# Editing an antibody Fv against a DUF4442 protein

An aspartate flanked by arginines sits on a helix of the target, a DUF4442 domain-containing protein from a Bdellovibrionales bacterium. The binder is an antibody Fv that lies across this helix. All structures and effects on binding here are computed predictions, not measurements.

Target sequence: MLEFMIAKLPSPLCHTVALRLFGITKVPMIGKLRPRVITLSEDSLELVIPITRFSRNHLHSMYLGALVVGADCAGGYYAYHLIQKSQQPVSLVFKNLQATFLRRAHHDVYFQCTDGKRIQDLVQRALLSGEREDEVVTISAFTKTKEGEKHSRQEVASFSLTISLKKRGTN

Starting design: VH: EVQLVQSGAEVKKPGASVKVSCKASGYNSTILYAYWVRQAPGQGLEWIGEIYVLFGSTNFNEKFKSRATLTVDTSTSTAYLELSSLRSEDTAVYYCARPYSVHYWGQGTLVTVSS VL: DIQMTQSPSSLSASVGDRVTITCKASQNIYSALAWFQQKPGKAPKGLIRSDNKLLSGVPSRFSGSGSGTDFTLTISSLQPEDFATYYCQQYKSSTSTFGQGTKVEIK

Predicted complex (target, then binder):
Amino acid sequence: MLEFMIAKLPSPLCHTVALRLFGITKVPMIGKLRPRVITLSEDSLELVIPITRFSRNHLHSMYLGALVVGADCAGGYYAYHLIQKSQQPVSLVFKNLQATFLRRAHHDVYFQCTDGKRIQDLVQRALLSGEREDEVVTISAFTKTKEGEKHSRQEVASFSLTISLKKRGTN
Amino acid sequence: EVQLVQSGAEVKKPGASVKVSCKASGYNSTILYAYWVRQAPGQGLEWIGEIYVLFGSTNFNEKFKSRATLTVDTSTSTAYLELSSLRSEDTAVYYCARPYSVHYWGQGTLVTVSS
Amino acid sequence: DIQMTQSPSSLSASVGDRVTITCKASQNIYSALAWFQQKPGKAPKGLIRSDNKLLSGVPSRFSGSGSGTDFTLTISSLQPEDFATYYCQQYKSSTSTFGQGTKVEIK
């Protein structure tokens, strides 16, 4: 019933609701950061973590932990979405995370992963092989500023995540 | 193990259309992400396009975009390539494949376009 | 589109030789590269995914290396069944592309 109502929402709103519901029910730290999906396509995902009292540090920039959660969501949600649509029991964990922090983030931070094809291949490998399958994806984190009609990006961090999937049986 | 079985060879006249099928069988054939490649006699591999079943979307090599249609019948696990307005240079073996780290290719379908 | 340039276009080698084939991408494709083997009259057969991951059932004499734009397929000790044409393929962009192929012939 609730899934039918969410599926009628316009994309990207349906993905924002799905991610926030996942956060509320399963991973409260994600939910409290109020992620919003900007786009999801066959090639890429982009989401934003707002800068708030909860997500910022004492220097009024986004806290390191919030940046990591944003990267986690950007790297993992696409795979999670595909797994849900497959209706197959597949576990998703991260084996490795490496980050490079370039600048302090004083605005909302956007997280972009353009590895959609590699993630689709990963999900299909896990479903076909039944073995643990791994793939590395990259996430760019950046702030946007608007000056008149123009938008500029400033990269604040980059992430490398190793996604690990395993199809589960009833046994 | 997945097996990809393609439809048989076809002979067509210029201006006609051809529809090649690619049926997946075996365990774990539920994800239908497929792409198509062709190989003219004595030539290399040429990527035609791909279909993402879960997103309902396609991408094409610009060369084929106006003449190619990709579809999937999920109830039979069968992917289709339709190529219209055939020319003699479309004579080739057409392959379906899944996924990009490809272990699974169809056996190929020879399409001959001649007057 | 991302262009894939293979070299050499052909080579002659003897059984037991070490064979190296290179593939260069026109822009960064990270590790989104696959290698295939094709014998005359047969469909291509996958060898390597993610630039260096050997597929199941592929002999250990095959290996891949490189990243970014420059990639190498190596056959450490060529066997009689390895005489074939080899292709690289990138799958980073929305339009995938193949290298032009490298024919490995018996000397």

Binder residues are marked HC (heavy chain) or LC (light chain) and numbered sequentially along each chain, not by an antibody scheme. Unmarked residues, such as that aspartate, Asp121, belong to the target. Each variant is compared with its parent, the best design so far.

## HC P99G + LC Y30H

HC Pro99, in CDR-H3, packs against Asp121 and Gln124, while LC Tyr30, in CDR-L1, grazes Arg118 and Thr138. Do these edits reduce predicted affinity?

No, they raise it, and the variant becomes the parent. HC Gly99 only brushes Asp121, and LC His30 makes no lasting contact. The contacts do not explain the gain, though glycine may let the loop settle more easily.

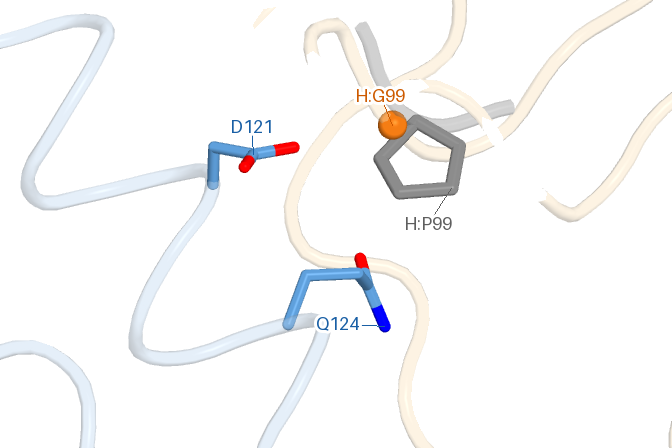
HC P99G beside Asp121 and Gln124, with the old side chain gray, the new one orange and target residues blue, as in all close-ups. Dashes in these pictures mark polar contacts in a single prediction; some don't hold up in repeat predictions, and the text doesn't count them.

## HC I31L + HC Y100K

HC Ile31, in CDR-H1, grazes Gln124, and HC Tyr100 hydrogen-bonds to Asp121 through its backbone. How does predicted affinity change?

It falls, so the parent stays. Both positions keep those contacts, but HC Tyr33 loses its hold on Gln120 and Asp121. A lysine may be unwelcome near Lys117, although the leucine could also be responsible.

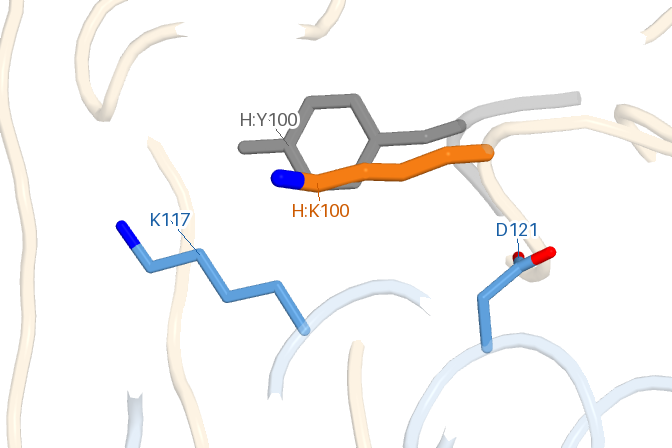
HC Y100K with Lys117 and Asp121.

## HC Y52T + HC S101Y

HC Tyr52, in CDR-H2, rests against Glu42, Lys117 and Gln120. HC Ser101 hydrogen-bonds to Asp121 and Arg125. Do the edits affect modelled binding?

They seem to: it weakens, and both are dropped. HC Thr52 keeps only a hydrogen bond to Glu42. HC Tyr101 bonds to Asp121, Arg125 and Glu135, but the backbone bond to Asp121 disappears. HC Glu50 also ends up near the like-charged Glu42. The new ring's reach apparently fails to offset these changes.

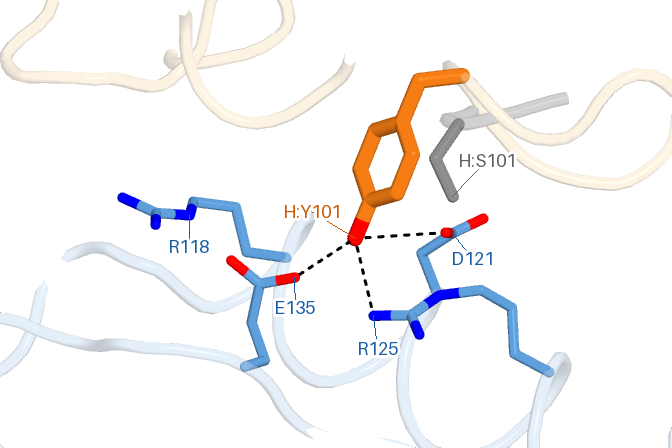
HC S101Y with Arg118, Asp121, Arg125 and Glu135.

## LC S31E + LC A32Y

In CDR-L1, LC Ser31 skims Arg118 and LC Ala32 has no stable contact. Is the variant predicted to bind better or worse than the parent?

Neither; they look about equal, and the parent stays. LC Glu31 forms no salt bridge with Arg118. LC Tyr32 hydrogen-bonds to Asp115 and the Thr114 backbone, but LC Lys92 loses its salt bridge to Asp115, so gain and loss may cancel.

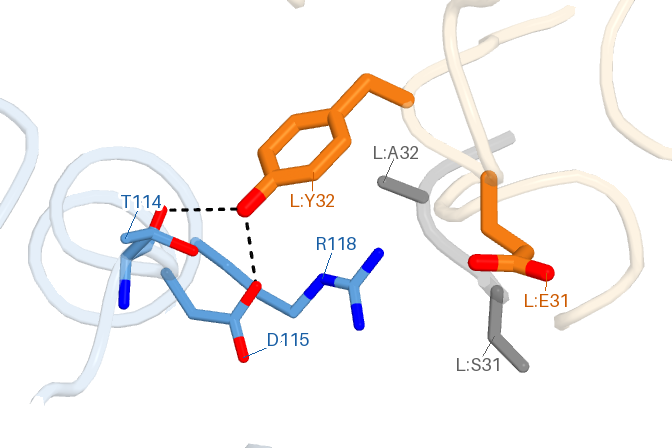
LC A32Y + LC S31E with Thr114, Asp115 and Arg118.

## HC Y52D + LC Y91K

HC Tyr52 lies against Glu42, Lys117 and Gln120, while LC Tyr91, in CDR-L3, lightly touches Lys117 and Arg118. Does this pair lower predicted affinity?

Yes, and it is discarded. The binder shifts, HC Asp52 only grazes Gln120, and LC Lys91 only grazes Lys117. Each edit puts a charge near its own kind, acid near Glu42 and base near Lys117, which plausibly costs binding.

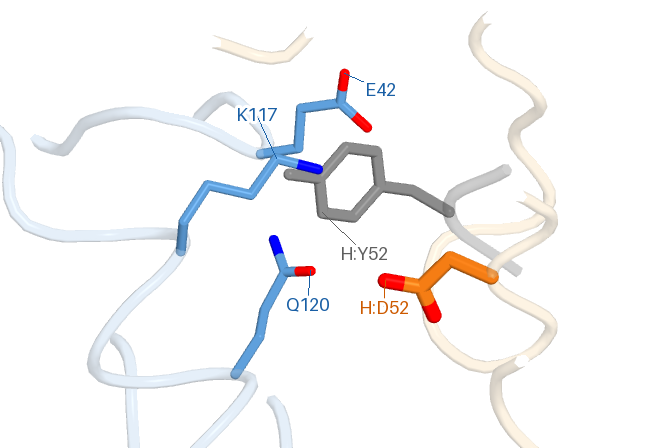
HC Y52D with Glu42, Lys117 and Gln120.

## HC F55P + HC G99D

HC Phe55, in CDR-H2, packs against Leu40, Ser41, Glu42 and Tyr78. HC Gly99 brushes Asp121. What happens to predicted affinity?

It falls sharply, and the parent stays. The variant cannot be placed on the target with confidence, so its contacts are unknown. Proline may distort CDR-H2 while removing a large hydrophobic surface, and the new aspartate may repel Asp121.

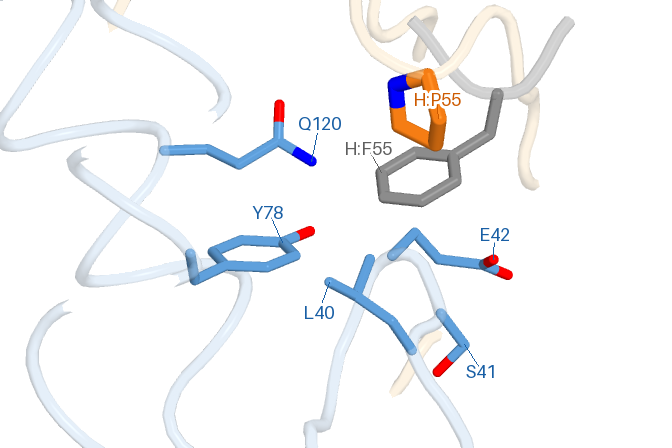
HC F55P, laid onto the parent's pose, with Leu40, Ser41, Glu42, Tyr78 and Gln120.

## HC E50S + HC Y104F + LC R49P

HC Glu50 forms a salt bridge with Lys117, and HC Tyr104 leans on Leu128. The framework residue LC Arg49 lies against Arg125, despite their like charges, and bonds to the Asp134 backbone. Is modelled binding affected?

It appears so: binding weakens, and the edits are dropped. HC Phe104 still meets Leu128, but HC Ser50 and LC Pro49 lose touch with the target. The missing salt bridge is a likely cost, and proline may strain the framework.

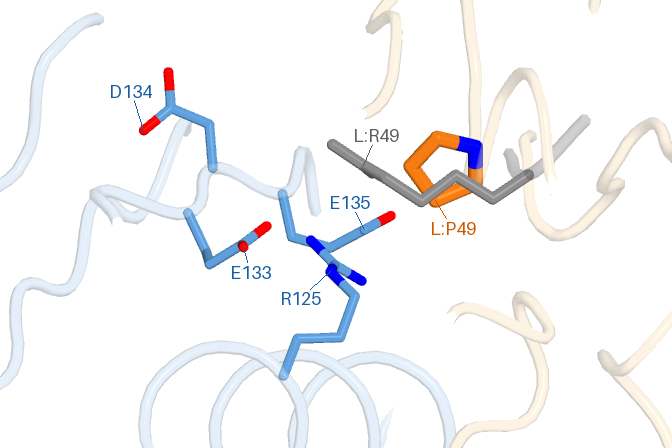
LC R49P with Arg125, Glu133, Asp134 and Glu135.

## HC I31Y

HC Ile31 makes only glancing contact with Gln124. Does tyrosine leave predicted binding better or worse?

Better, and this variant becomes the parent. HC Tyr31 packs against Gln88 and Leu127. The binder shifts, bringing HC Leu54 onto Ser86 and HC Phe55 onto Leu82, while HC Val2 and HC Thr30 lose contacts. As the only edit, the tyrosine earns the credit, probably by reaching surface that isoleucine cannot and reseating the heavy chain.

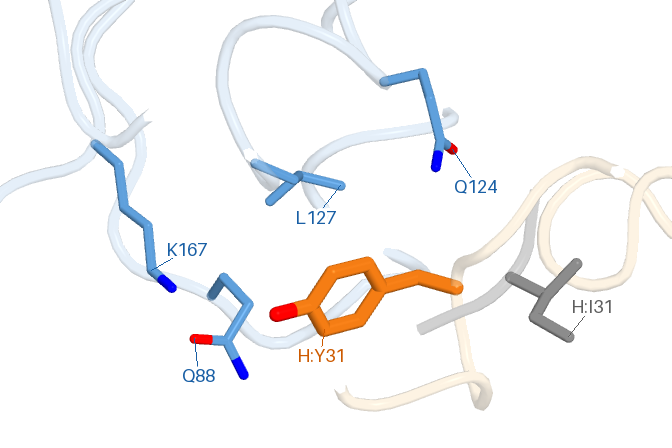
HC I31Y with Gln88, Gln124, Leu127 and Lys167.

## HC S101T + LC S31Y

HC Ser101 hydrogen-bonds to Asp121 and Arg125, and LC Ser31 skims Arg118. Do these edits reduce predicted affinity?

Yes, so the parent stays. HC Thr101 holds Asp121 but lets go of Arg125, and LC Tyr31 adds no firm contact. HC Tyr31 also comes away from Gln88 and Leu127. Extra bulk at either position may nudge the binder out of place.

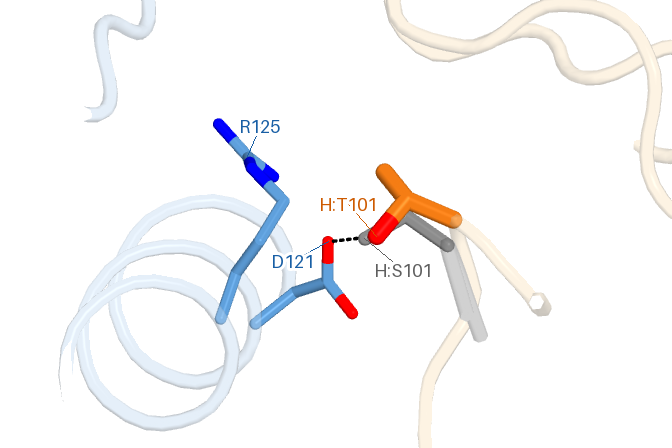
HC S101T with Asp121 and Arg125.

## HC F55L + LC H30N

In the current parent, HC Phe55 packs against Leu40, Glu42, Tyr78 and Leu82, and LC His30 hydrogen-bonds to Asp115 and Arg118. How does predicted affinity respond?

It rises, and both edits carry forward. HC Leu55 settles against Leu82 and Lys85, LC Asn30 keeps the hydrogen bonds, and HC Tyr31 gains one to Gln88. Leucine may fit this helix more snugly, though the two edits cannot be separated.

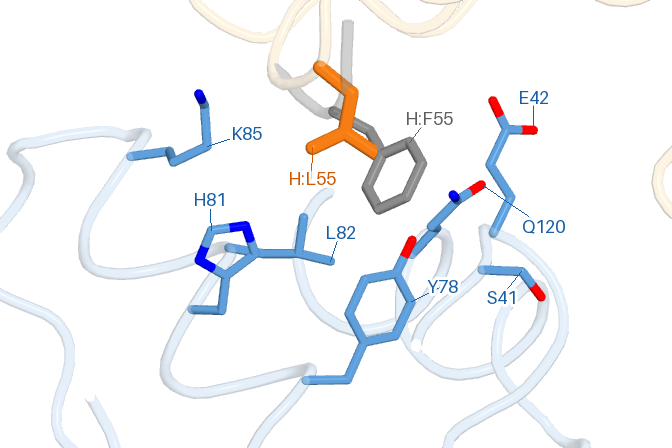
HC F55L with Ser41, Glu42, Tyr78, His81, Leu82, Lys85 and Gln120.

## HC Y31F + HC Y33A + LC R49V

HC Tyr31 hydrogen-bonds to Ser86 and Gln88 and packs against Leu127. HC Tyr33 rests on Gln124, and LC Arg49 pairs with Glu135 near Arg125. Do the edits affect modelled binding?

They don't appear to, and the parent stays. HC Phe31 loses steady contact, HC Ala33 keeps just a backbone bond to Gln124, and LC Val49 gives up the salt bridge. These losses leave the tie unexplained, unless relief of like-charge repulsion, as at Arg125, compensates.

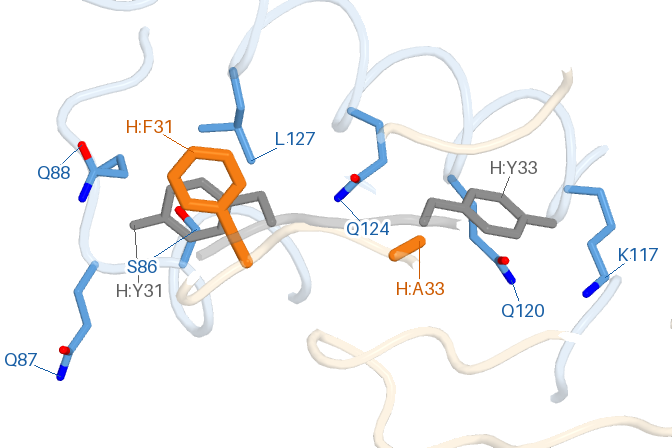
HC Y31F + HC Y33A with Ser86, Gln88, Gln124, Leu127 and neighbors.

## HC L32F + HC Y52F + HC L54G

HC Leu32 grazes Gln124, HC Tyr52 rests on Gln120, and HC Leu54 packs against Leu82, Lys85 and Ser86. Is predicted binding better or worse than the parent's?

Worse, and the edits are dropped. Both phenylalanines keep the old contacts, but HC Gly54 only brushes Lys85, and HC Tyr31 loses Gln88. Removing the leucine's hydrophobic packing is the likeliest cause.

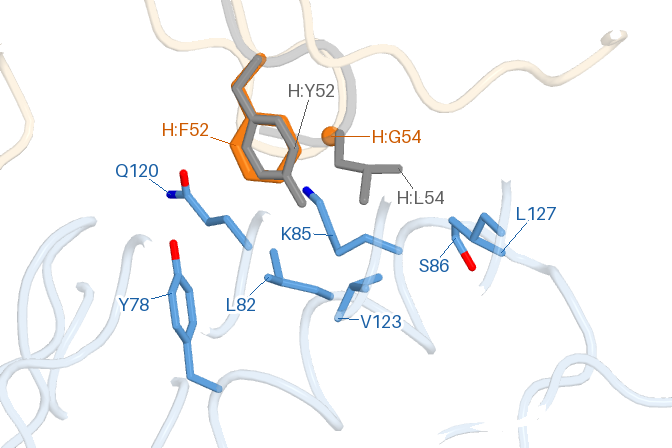
HC Y52F + HC L54G with Leu82, Lys85, Ser86, Gln120 and neighbors.

## HC L32A + LC S93N

HC Leu32 skims Gln124, and LC Ser93, in CDR-L3, lightly touches Asp43 and Lys117. Does this pair lower predicted affinity?

No, it leaves it about as is, and the parent stays. HC Ala32 still skims Gln124. LC Asn93 packs against Asp43, and LC Ser94 gains a hydrogen bond there. Such exposed polar contacts may do little more than replace bonds to water.

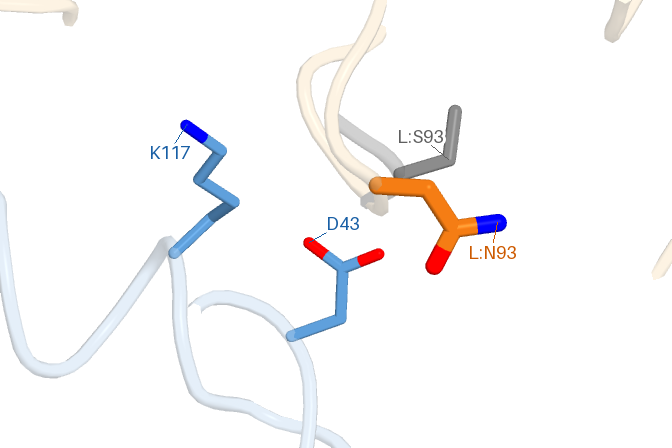
LC S93N with Asp43 and Lys117.

## HC Y52N + HC Y100S + LC S93N

HC Tyr52 rests on Gln120, HC Tyr100 bonds to Asp121 through its backbone, and LC Ser93 grazes Asp43 and Lys117. What happens to predicted affinity?

It rises, making this the new parent. HC Asn52 hydrogen-bonds to Gln120, HC Ser100 adds a side-chain bond to Asp121, and HC Leu55 gains Glu42 and Gln120. LC Asn93 makes only light contact and came with no gain in the previous variant. The heavy-chain edits therefore seem the likelier source, perhaps because these side chains suit the polar helix face.

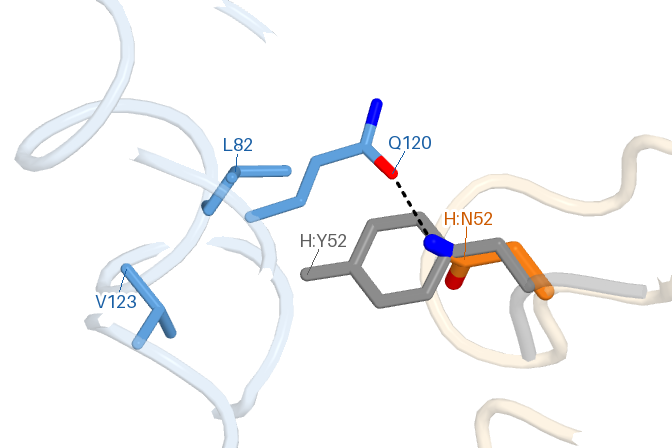
HC Y52N with Leu82, Gln120 and Val123.

## HC R98W + LC R49W

HC Arg98, at the base of CDR-H3, packs against Leu128. LC Arg49 lies against Arg125 and forms a salt bridge with Glu135. Is modelled binding affected?

It seems to be: binding weakens greatly, and the parent stays. HC Trp98 loses Leu128, while LC Trp49 touches Arg125 but cannot pair with Glu135. That bridge was also lost in the valine variant without a net penalty, so suspicion falls on tryptophan's bulk or the removal of HC Arg98.

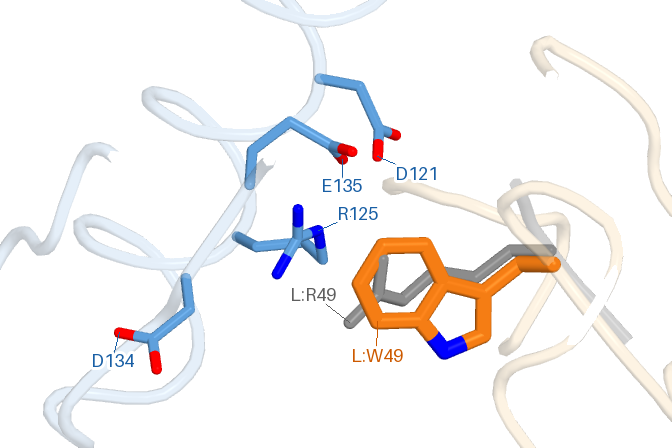
LC R49W with Asp121, Arg125, Asp134 and Glu135.

## HC V53D + HC V102G

Neither HC Val53, in CDR-H2, nor HC Val102, in CDR-H3, steadily touches the target. Is the variant predicted to bind better or worse?

Neither, and the parent stays. The new residues also remain out of contact. Small changes elsewhere may balance: HC His103 and HC Tyr104 gain packing on Arg125 and Leu128, while HC Ser100 loses its side-chain bond to Asp121.

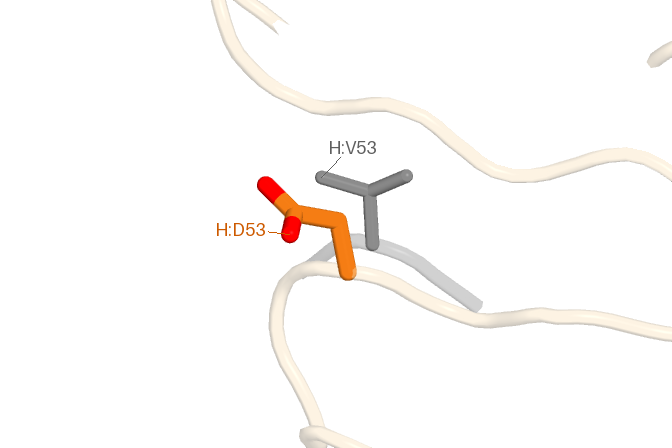
HC V53D, with no target residue close enough to draw.

## HC V102G + LC S31A

HC Val102 has no stable contact, and LC Ser31 skims Arg118. Do these edits reduce predicted affinity?

No, they raise it, and both are kept. HC Gly102 stays clear of the target and LC Ala31 still skims Arg118. LC Tyr91 now packs against that arginine, but hydrogen bonds from HC Asn52, HC Ser100 and HC Ser101 are lost. The contacts do not clearly explain the gain, and neither edit is tested alone.

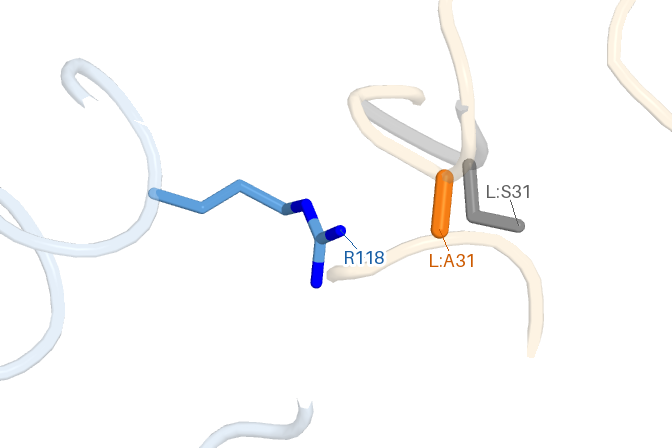
LC S31A with Arg118.

## What this target wants from a binder

That last variant is the best overall and is predicted to bind far better than the start, with a confidently modelled interface. It carries HC I31Y + Y52N + F55L + P99G + Y100S + V102G and LC Y30N + S31A + S93N.

Final design: VH: EVQLVQSGAEVKKPGASVKVSCKASGYNSTYLYAYWVRQAPGQGLEWIGEINVLLGSTNFNEKFKSRATLTVDTSTSTAYLELSSLRSEDTAVYYCARGSSGHYWGQGTLVTVSS VL: DIQMTQSPSSLSASVGDRVTITCKASQNINAALAWFQQKPGKAPKGLIRSDNKLLSGVPSRFSGSGSGTDFTLTISSLQPEDFATYYCQQYKNSTSTFGQGTKVEIK

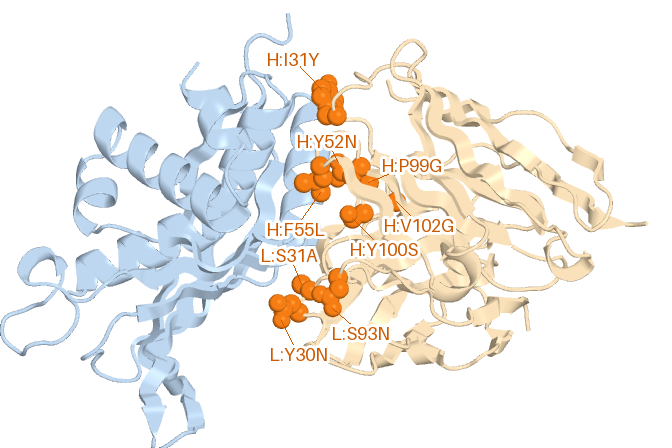
The final complex, with the target pale blue, the binder pale orange and side chains that differ from the start as orange spheres.

The predictions favor broad packing on the target's helices: tyrosine at HC 31 against Leu127, leucines at HC 54 and HC 55 around Leu82, and HC Arg98 against Leu128. Only the tyrosine's benefit is shown in isolation.

Near Asp121, they favor a compact CDR-H3, with glycine at HC 99 and serines at HC 100 and HC 101. Asparagine at HC 52 belongs to an improved variant, whereas threonine, aspartate and phenylalanine there all belong to weaker ones.

They also favor matched partners for the target's charges: HC Glu50 for Lys117, LC Lys92 and LC Asn30 for Asp115, and LC Tyr91 packed against Arg118. LC Arg49 pairs with Glu135 but looks less essential.

The predictions argue against new charges beside like charges, extra bulk at HC 101 and stripping the side chain from HC 54. The steepest predicted losses come from proline at HC 55 with aspartate at HC 99, and from tryptophans at HC 98 and LC 49 together.